# Substitutions in an antibody Fv modelled against Nostoc RelE

The starting design is an antibody Fv that sits against a lysine- and arginine-rich face of RelE, an addiction module toxin from an unclassified Nostoc.

Target sequence: MYKIEFSPKAERAFSKLSELVREKITLKIDNLTFDPRPPGVKKLKGGKNQYRIRVENYRILYTIEDSILLILIVDLGDRKEIYKNM

Starting design: VH: QVQLVETGGGLVQPGGSLRLSCEASEITISDYAMTWVRQAPGKGLEWVSLIDVGGNTQLSDSLKGRFTVSRDNSKNTMNLEMNSLRAGDTAVYYCARVDASLFDAMDVWGQGTTVTVSS VL: AIQLTQSPSSLSASVGDRVTITCQATHDTYNEVNWYQQKPGKAPKLLIYDTNTLHTGVPSRFSGSGFGTTFTFTISSLQPEDIATYFCHQDLEDFDIFGPGTKVEIK

Folding the sequences together gives this model.
């Protein structure tokens, strides 16, 4: 069972989302505790243990630290905005 | 501005060897994945190899055993060792940066270095 | 094995025409597509990544769309400087793959 933590940047981005979008993103993020590499995930070769999942037009960037069962949500948002937050 | 410069191309006989280098400026090469892409005369782009941020390497299946990619962080370079060269390896060889912020698109390309394999 | 095809392989159009290029994957890799422009004698240049996001500095006449196995690249109003070969690309887990390219000319 993985623990989910948010970076300060991801917390701010999350708080600015509409309630409907937050619900969809929360469901996807909660599933990561059970399956940290779900179907459709992309491992980013340009990052260290960095992954991207999609929720409609939104992208969620996260890292996995398997040794301590930790998922850090690095950033999230509309695909155009998340580009500059990596 | 970020620049990539390939060197080491030239004329070589079949069965010969060459070492290509890709030198980066204004970035630390180990912060990115880096890739080699080649283009035979009049042909399309063909992926050759990649070295990721962690130093793990990938090569095209047809080139395994003949080519080796590596990175020298002290010189800020990526290298491609090419052995047992064949006529089909004649191409312009580009290095490119793979940027995670662009979801691993190749956003910066070098000018290319030409390898010609002929007897 | 996964392959990308492009259609048409070449085209000739007038300045101002809308140009559409299709990239087709042999099966769904659950990945997005990138598009590169290569002018004669030059290195490729990234135009579009993540299927429909324009790279910095790319004119708005370029666009992309698609999902699954079929992806489309469009130039809304062809300009003389758009003479080039255009390649689609997918970065897969163990390798990268390019389409064969579409050569665009002005008639």
């Amino acid at each position: 069972m993985y623990k989910i933590e948010f970076s300060p940047k991801a917390e701010r981005a999350f708080s600015k989302l509409s309630e409907l979008v937050r619900e969809k993103i929360t469901l996807k993020i909660d599933n990561l505790t059970f399956d940290p590499r779900p179907p459709g995930v992309k491992k980013l070769k340009g990052g260290k243990n960095q992954y991207r999942i999609r929720v409609e037009n939104y992208r969620i960037l996260y890292t996995i630290e398997d040794s301590i069962l930790l998922i850090l949500i690095v950033d999230l948002g509309d695909r155009k905005e998340i580009y500059k937050n990596m | 501005q970020v620049q990539l410069v390939e060197t080491g191309g030239g004329l070589v006989q079949p069965g010969g060897s060459l070492r290509l280098s890709c030198e980066a400026s204004e970035i630390t090469i180990s912060d990115y994945a880096m890739t080699w892409v080649r283009q035979a005369p009049g042909k399309g782009l063909e992926w050759v190899s990649l070295i990721d941020v962690g130093g793990n390497t990938q090569l095209s299946d047809s080139l395994k055993g003949r080519f080796t990619v590596s990175r020298d962080n002290s010189k800020n370079t990526m290298n491609l060792e090419m052995n047992s060269l064949r006529a089909g390896d004649t191409a312009v060889y580009y290095c490119a940066r793979v940027d995670a912020s662009l979801f691993d698109a190749m956003d910066v390309w070098g000018q290319g270095t030409t390898v010609t394999v002929s007897s | 094995a996964i392959q990308l095809t492009q259609s048409p392989s070449s085209l000739s159009a007038s300045v101002g025409d809308r140009v559409t290029i299709t990239c087709q994957a042999t099966h769904d890799t659950y990945n997005e597509v990138n598009w590169y422009q290569q002018k004669p004698g030059k290195a490729p240049k990234l135009l579009i990544y993540d299927t429909n996001t324009l790279h910095t500095g790319v004119p708005s006449r370029f666009s992309g769309s698609g999902f699954g196995t079929t992806f489309t690249f469009t130039i809304s109003s062809l300009q003389p400087e758009d003479i080039a070969t255009y390649f689609c690309h997918q970065d897969l887990e163990d390798f990268d793959i390019f389409g064969p390219g579409t050569k665009v000319e002005i008639k």

Numbering is sequential along each chain. Binder residues are labelled heavy-chain or light-chain, and all others belong to the target. Every structure and binding change here is a computational prediction, not an observation.

Heavy-chain CDR-H2 and CDR-H3 lie along the target loop from Lys42 to Gly47, with CDR-H3 also reaching helical Tyr83. Light-chain carboxylates meet Lys42, Lys45 and Arg79 in loops, and Arg54 and Arg59 in strands. Each variant is built on, and compared with, the running best.

## 1. Heavy-chain Asp104

This variant has asparagine in place of heavy-chain Asp104, a CDR-H3 residue that rests against Leu44 and Lys45 and hydrogen-bonds to the backbone of Lys45 and Gly46. Following this substitution, the target is predicted to be bound better, and the variant becomes the running best.

The asparagine bonds to the backbone of Lys43 and Lys45, while light-chain Asp50 gains a salt bridge with Arg52. An amide both donates and accepts hydrogen bonds, which may suit exposed backbone better than a carboxylate does.

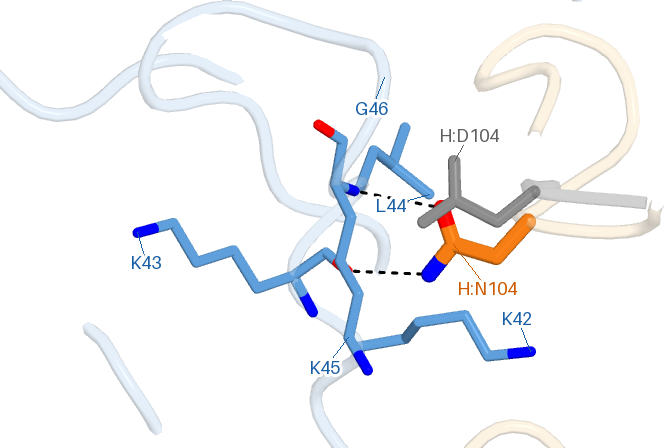
Asparagine (orange) in place of heavy-chain Asp104 (gray), with target residues Lys42 to Gly46 (blue). Only one of the repeated predictions is pictured each time, with dashes for its possible hydrogen bonds; only those that persist from model to model count as bonds in the text.

## 2. Light-chain Tyr30

Aspartate goes in place of light-chain Tyr30 in CDR-L1, whose backbone hydrogen-bonds to Arg54. In essence, this pushes predicted binding downward, and the tyrosine stays.

The aspartate touches Gly40 and forms a salt bridge with Arg54. That pairing apparently does not compensate for losing the aromatic ring.

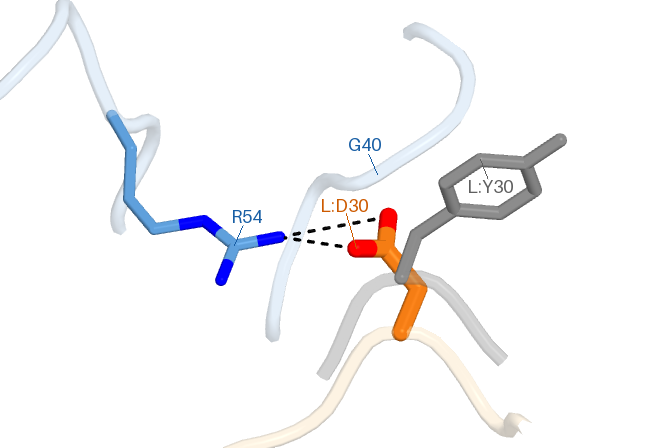
Aspartate in place of light-chain Tyr30, with target Gly40 and Arg54.

## 3. Heavy-chain Ala100

This variant carries glutamate in place of heavy-chain Ala100, which touches Gly46 from CDR-H3. When introduced into this binder, it has essentially no effect on predicted binding and is not retained.

The glutamate lies against Leu44 and pairs with Lys48. The cost of stripping water from the charges may cancel the benefit.

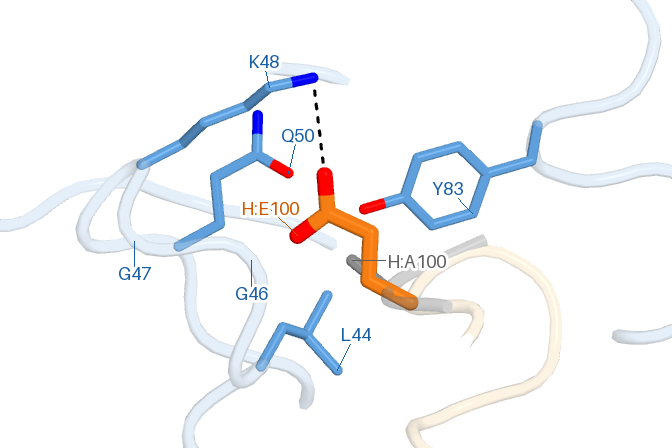
Glutamate in place of heavy-chain Ala100, with target Leu44, Gly46 and Lys48.

## 4. Heavy-chain Phe103 and light-chain Leu92

Alanine goes in place of heavy-chain Phe103, which contacts Arg52, Arg59 and Ile82 and bonds to Lys42 through its backbone. Tyrosine also goes in place of light-chain Leu92, whose backbone bonds to Lys45. With this pair, predicted binding suffers greatly, and neither is kept.

The alanine reaches only Tyr83, and the tyrosine makes no lasting contact. Either loss could be responsible.

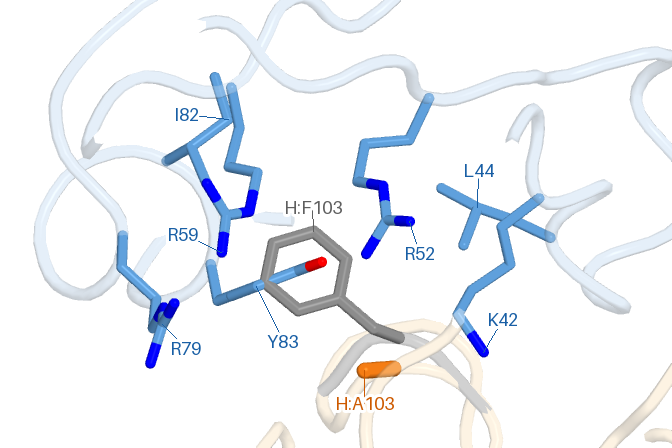
Alanine in place of heavy-chain Phe103, with target Lys42, Arg52, Arg59, Ile82 and Tyr83.

## 5. Light-chain Leu92

Here aspartate stands in place of light-chain Leu92, the CDR-L3 residue with a backbone bond to Lys45. What this does to predicted binding is weaken it sharply, so the leucine remains.

The backbone bond survives, and the contacts do not explain the loss. The leucine may help shape its own loop.

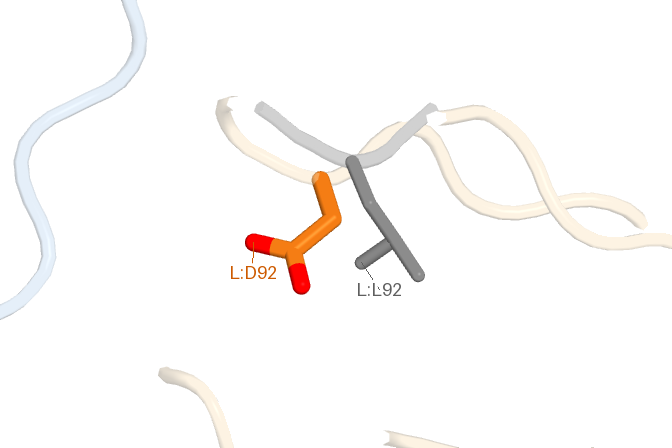
Aspartate in place of light-chain Leu92, with no target residue near enough to be drawn.

## 6. Light-chain Asp96

The substitution is arginine in place of light-chain Asp96, which only grazes Lys45 in the running best. The prediction is much weaker binding, and the variant is set aside.

No reliable bound arrangement emerges. Placing a long cation beside Lys45 plausibly causes both repulsion and crowding.

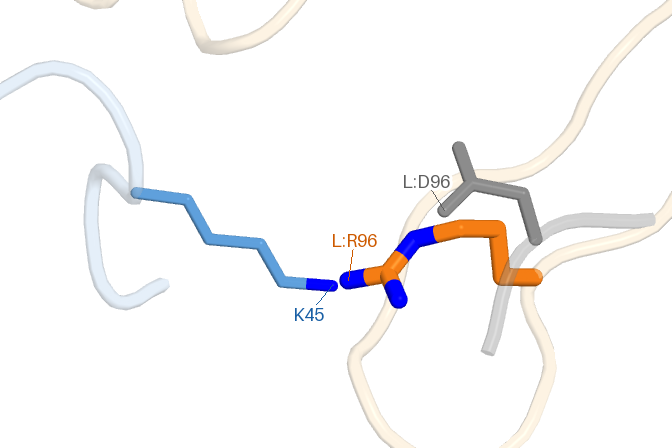
Arginine in place of light-chain Asp96, laid onto the earlier design's pose, with target Lys45.

## 7. Heavy-chain Val53 and light-chain Asp91

Glycine goes in place of heavy-chain Val53, which contacts Gly46 and Lys48, and phenylalanine in place of light-chain Asp91, which forms a salt bridge with Lys42. Following these substitutions, the target is expected to be bound far worse, and both are dropped.

The model cannot place the binder with confidence. The pair removes a nonpolar contact and a charge partner together, so their effects cannot be separated.

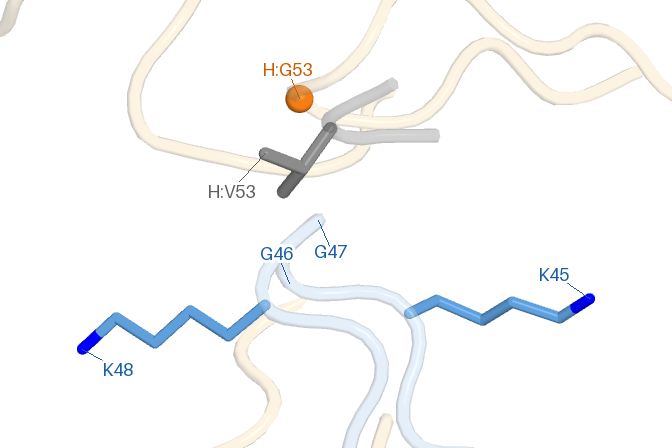
Glycine in place of heavy-chain Val53, with target Lys45 to Lys48.

## 8. Heavy-chain Gln58 and light-chain Asp91

This variant combines tryptophan in place of heavy-chain Gln58, which hydrogen-bonds to Lys45, with tyrosine in place of light-chain Asp91, the partner of Lys42. Together they push computed binding steeply downward, leaving the running best unchanged.

The binder's position is again uncertain. Each substitution puts a bulky ring where a lysine had a polar partner, and either might disrupt the fit.

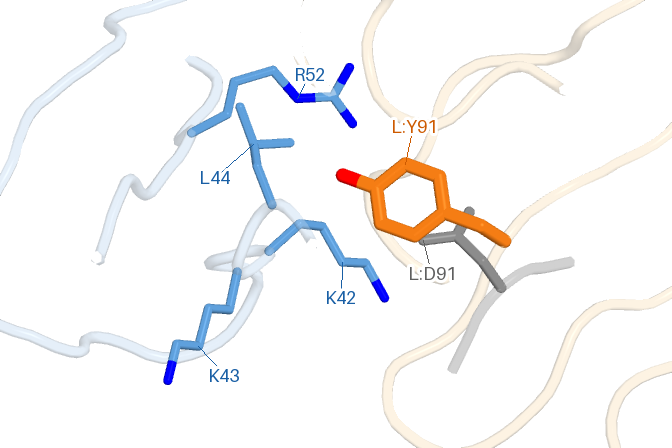
Tyrosine in place of light-chain Asp91, with target Lys42, Lys43, Leu44 and Arg52.

## 9. Heavy-chain Ala100

Serine goes in place of heavy-chain Ala100, beside Gly46. When introduced, it leaves predicted binding about the same, and the alanine stays.

The serine keeps the contact and hydrogen-bonds to the Gly46 backbone. As with glutamate, a new polar interaction may merely replace one with water.

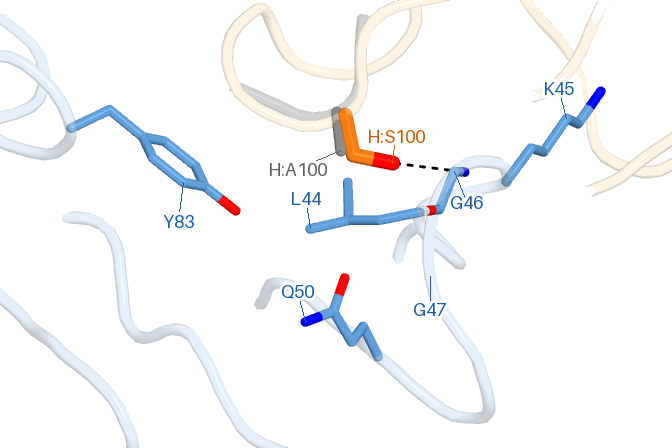
Serine in place of heavy-chain Ala100, with target Leu44 to Gly47.

## 10. Light-chain Asp91

The sole substitution is tryptophan in place of light-chain Asp91, which pairs with Lys42 from CDR-L3. In this case, predicted binding suffers severely, and the aspartate is kept.

No dependable complex is modelled. All aromatic replacements tried here share that result, and this one isolates the position. Lost charge, added bulk or both could account for it.

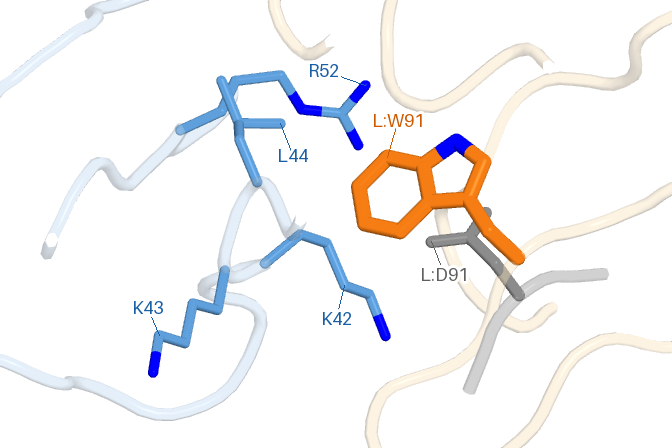
Tryptophan in place of light-chain Asp91, with target Lys42, Lys43, Leu44 and Arg52.

## 11. Heavy-chain Phe103

Valine goes in place of heavy-chain Phe103, which lies against Arg52, Arg59 and Ile82 and has a backbone bond to Lys42. What this does to predicted binding is strengthen it, making this variant the running best.

The valine contacts Lys42 and Tyr83. Light-chain Glu32 gains a salt bridge with Lys42, light-chain Tyr30 reaches Pro39, and heavy-chain Val98 meets Lys45, although heavy-chain contacts with Lys45, Gly46 and Tyr83 are lost elsewhere. A compact branched side chain may let the light chain settle more favorably. The earlier alanine, being paired, does not show whether smaller still is tolerated.

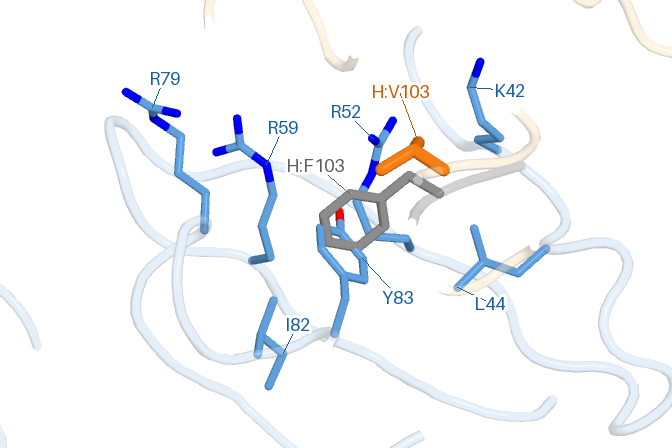
Valine in place of heavy-chain Phe103, with target Lys42, Arg52, Arg59, Ile82 and Tyr83.

## 12. Heavy-chain Ala100 and light-chain Tyr30

Glutamate goes in place of heavy-chain Ala100, now touching Leu44, and asparagine in place of light-chain Tyr30, which rests on Pro39 and bonds to Arg54 through its backbone. The prediction is weaker binding, and neither is carried forward.

The glutamate pairs with Lys48, bonds to the Gly46 backbone and touches Met86. The asparagine adds a hydrogen bond to Arg54 and contacts Gly40 instead of Pro39. Light-chain Asp50 loses its salt bridges with Arg52 and Arg59, which may outweigh these gains.

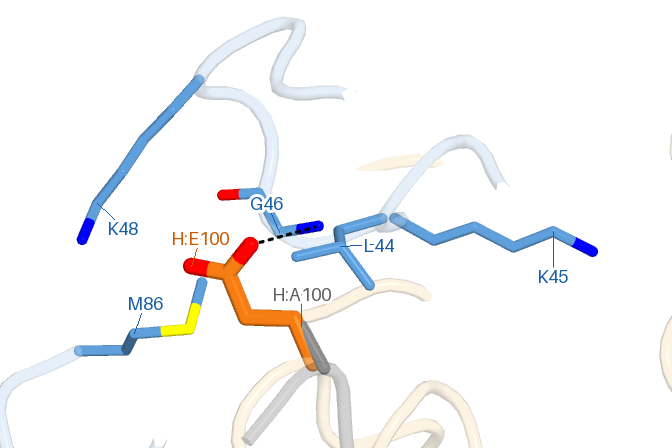
Glutamate in place of heavy-chain Ala100, with target Leu44, Gly46, Lys48 and Met86.

## 13. Light-chain Tyr30

This variant has only asparagine in place of light-chain Tyr30, the neighbor of Pro39 and Arg54. Following this substitution, the target is predicted to be bound far worse, so the tyrosine stays.

The asparagine bonds to Arg54 but leaves Pro39. Aromatic rings stack well on proline, and the results with both small polar replacements suggest that the ring matters. The accompanying glutamate may have softened the loss in the preceding variant.

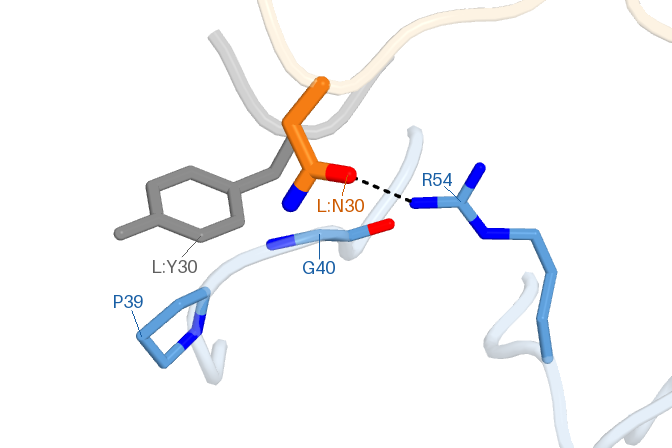
Asparagine in place of light-chain Tyr30, with target Pro39, Gly40 and Arg54.

## 14. Light-chain Asp50

Serine goes in place of light-chain Asp50, which forms salt bridges from CDR-L2 with Arg52 and Arg59. This pushes modelled binding strongly downward and is not adopted.

The serine holds no persistent contact with the target. A short neutral hydroxyl probably cannot satisfy the clustered arginines.

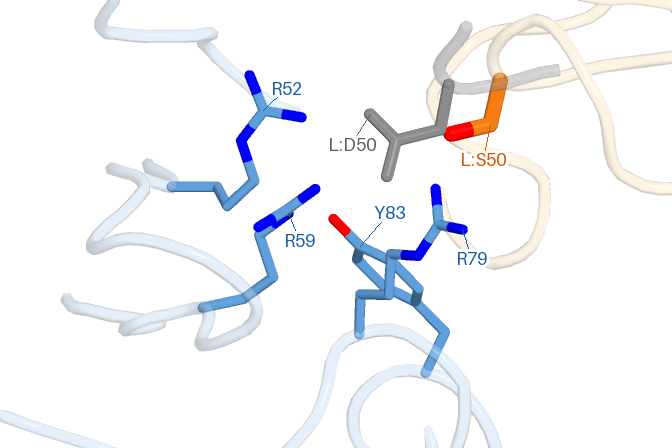
Serine in place of light-chain Asp50, with target Arg52, Arg59, Arg79 and Tyr83.

## 15. Light-chain Asp50

Isoleucine goes in place of light-chain Asp50, the partner of Arg52 and Arg59. When introduced, it greatly impairs predicted binding, and the aspartate remains.

The isoleucine touches Tyr83 but cannot form salt bridges. Since polar and nonpolar replacements fare alike, the negative charge is probably what counts.

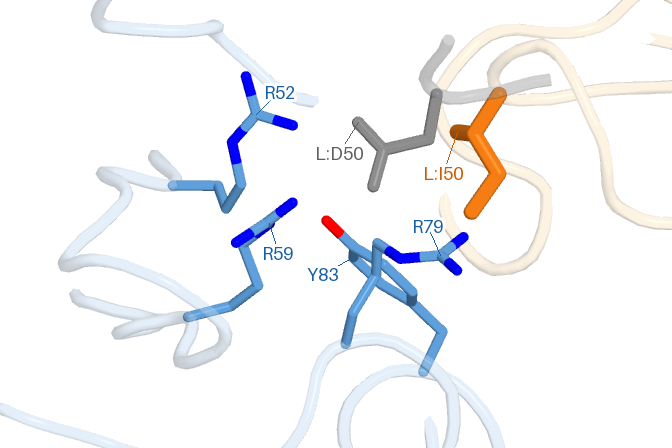
Isoleucine in place of light-chain Asp50, with target Arg52, Arg59, Arg79 and Tyr83.

## 16. Heavy-chain Ala100 and Asn104

Phenylalanine goes in place of heavy-chain Ala100, beside Leu44, and lysine in place of heavy-chain Asn104, which contacts Leu44 and bonds to the backbone of Lys43 and Lys45. With these substitutions, predicted binding suffers heavily, and both are discarded.

The model finds no trustworthy placement. The ring may crowd the target loop, or the added cation may repel its lysines, but neither is tested alone.

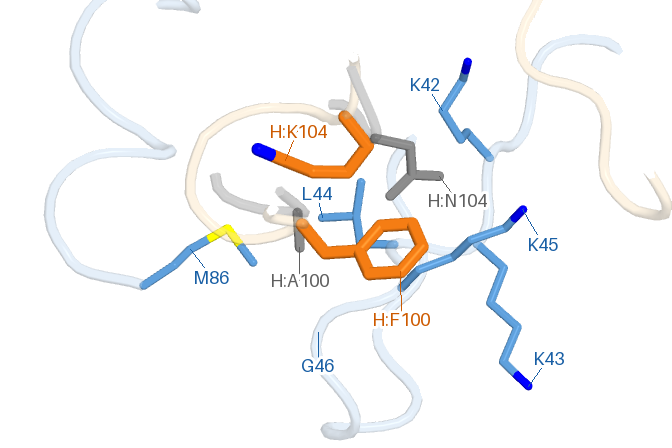
Phenylalanine and lysine in place of heavy-chain Ala100 and Asn104, laid onto the earlier design's pose, with target Lys42 to Gly46 and Met86.

## 17. Heavy-chain Leu50

Tyrosine goes in place of heavy-chain Leu50, which lies against Lys45 in CDR-H2. What this does to computed binding is weaken it greatly, so the leucine is retained.

The tyrosine still touches Lys45, but its surroundings shift. Heavy-chain Asp52 pairs with Lys43, while heavy-chain Val53 leaves Gly47 and light-chain Asp50 loses Arg52. The larger ring may push the target loop out of register.

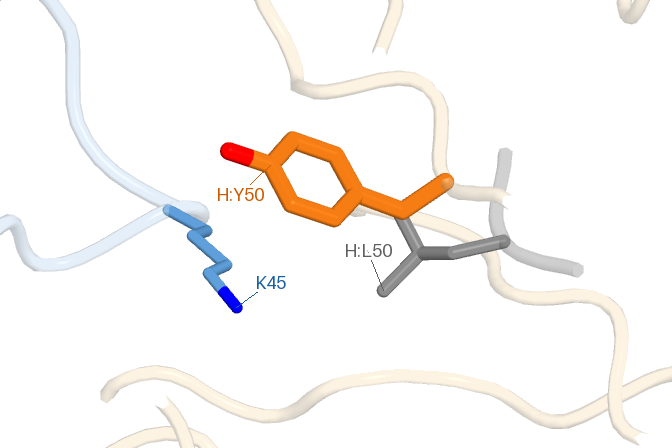
Tyrosine in place of heavy-chain Leu50, with target Lys45.

## 18. Light-chain Glu32 and Thr53

Aspartate goes in place of light-chain Glu32, which forms salt bridges with Lys42, Arg52 and Arg54, and isoleucine in place of light-chain Thr53, which hydrogen-bonds to Arg79. The prediction is improved binding, and both are carried forward.

The aspartate keeps those salt bridges, the isoleucine rests against Arg79 and Tyr83, and light-chain Asp50 gains a hydrogen bond to Tyr83. A less flexible acid or added nonpolar contact could explain the gain, and neither can be credited alone.

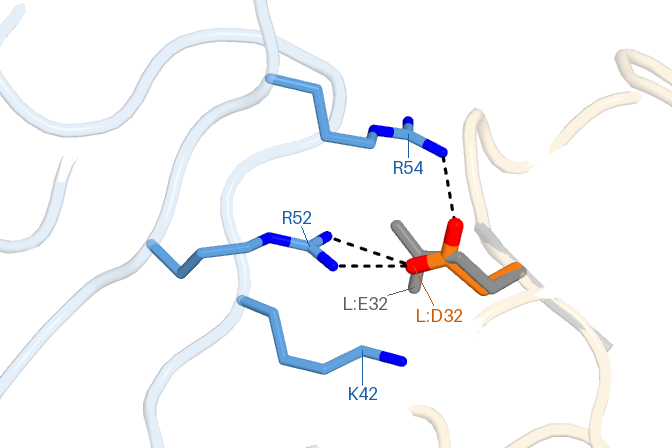
Aspartate in place of light-chain Glu32, with target Lys42, Arg52 and Arg54.

## The resulting design and what the predictions favor

The best design overall carries heavy-chain Val103 and Asn104 with light-chain Asp32 and Ile53. Its interface is modelled with confidence, and it is predicted to bind far better than the starting design.

Final design: VH: QVQLVETGGGLVQPGGSLRLSCEASEITISDYAMTWVRQAPGKGLEWVSLIDVGGNTQLSDSLKGRFTVSRDNSKNTMNLEMNSLRAGDTAVYYCARVDASLVNAMDVWGQGTTVTVSS VL: AIQLTQSPSSLSASVGDRVTITCQATHDTYNDVNWYQQKPGKAPKLLIYDTNILHTGVPSRFSGSGFGTTFTFTISSLQPEDIATYFCHQDLEDFDIFGPGTKVEIK

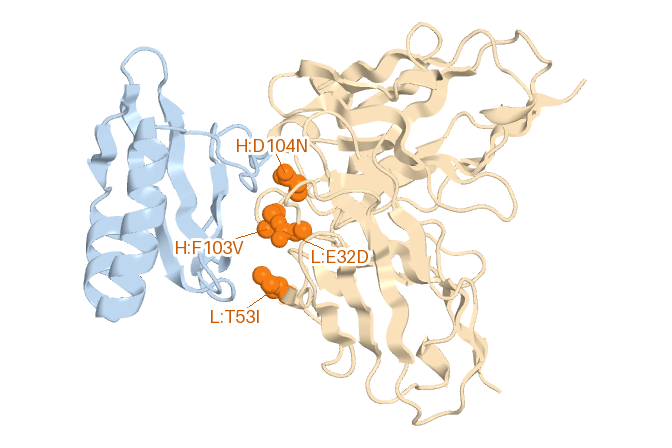
The final complex, with the target pale blue, the binder pale orange and side chains that differ from the start as orange spheres.

The predictions favor carboxylates facing the target's basic cluster: light-chain Asp50 for Arg52 and Arg59, light-chain Asp91 for Lys42, and light-chain Asp32 for Lys42, Arg52 and Arg54. Along the backbone of Lys43 and Lys45, they prefer the neutral amide of heavy-chain Asn104 to an acid.

Nonpolar contacts complete the modelled fit, with light-chain Tyr30 on Pro39, heavy-chain Leu50 against Lys45, and compact heavy-chain Val103 by Lys42 and Tyr83. Light-chain Ile53 covers Arg79 and Tyr83, though its separate value is untested. At heavy-chain position 100, alanine, serine and glutamate are about equivalent as single substitutions.

The predictions argue against removing the charge at light-chain 50, placing aromatics at light-chain 91 or heavy-chain 50, and putting a cation at light-chain 96. They also disfavor indiscriminate acidity: despite the target's positive face, aspartate at light-chain 30 or 92 lowers predicted binding.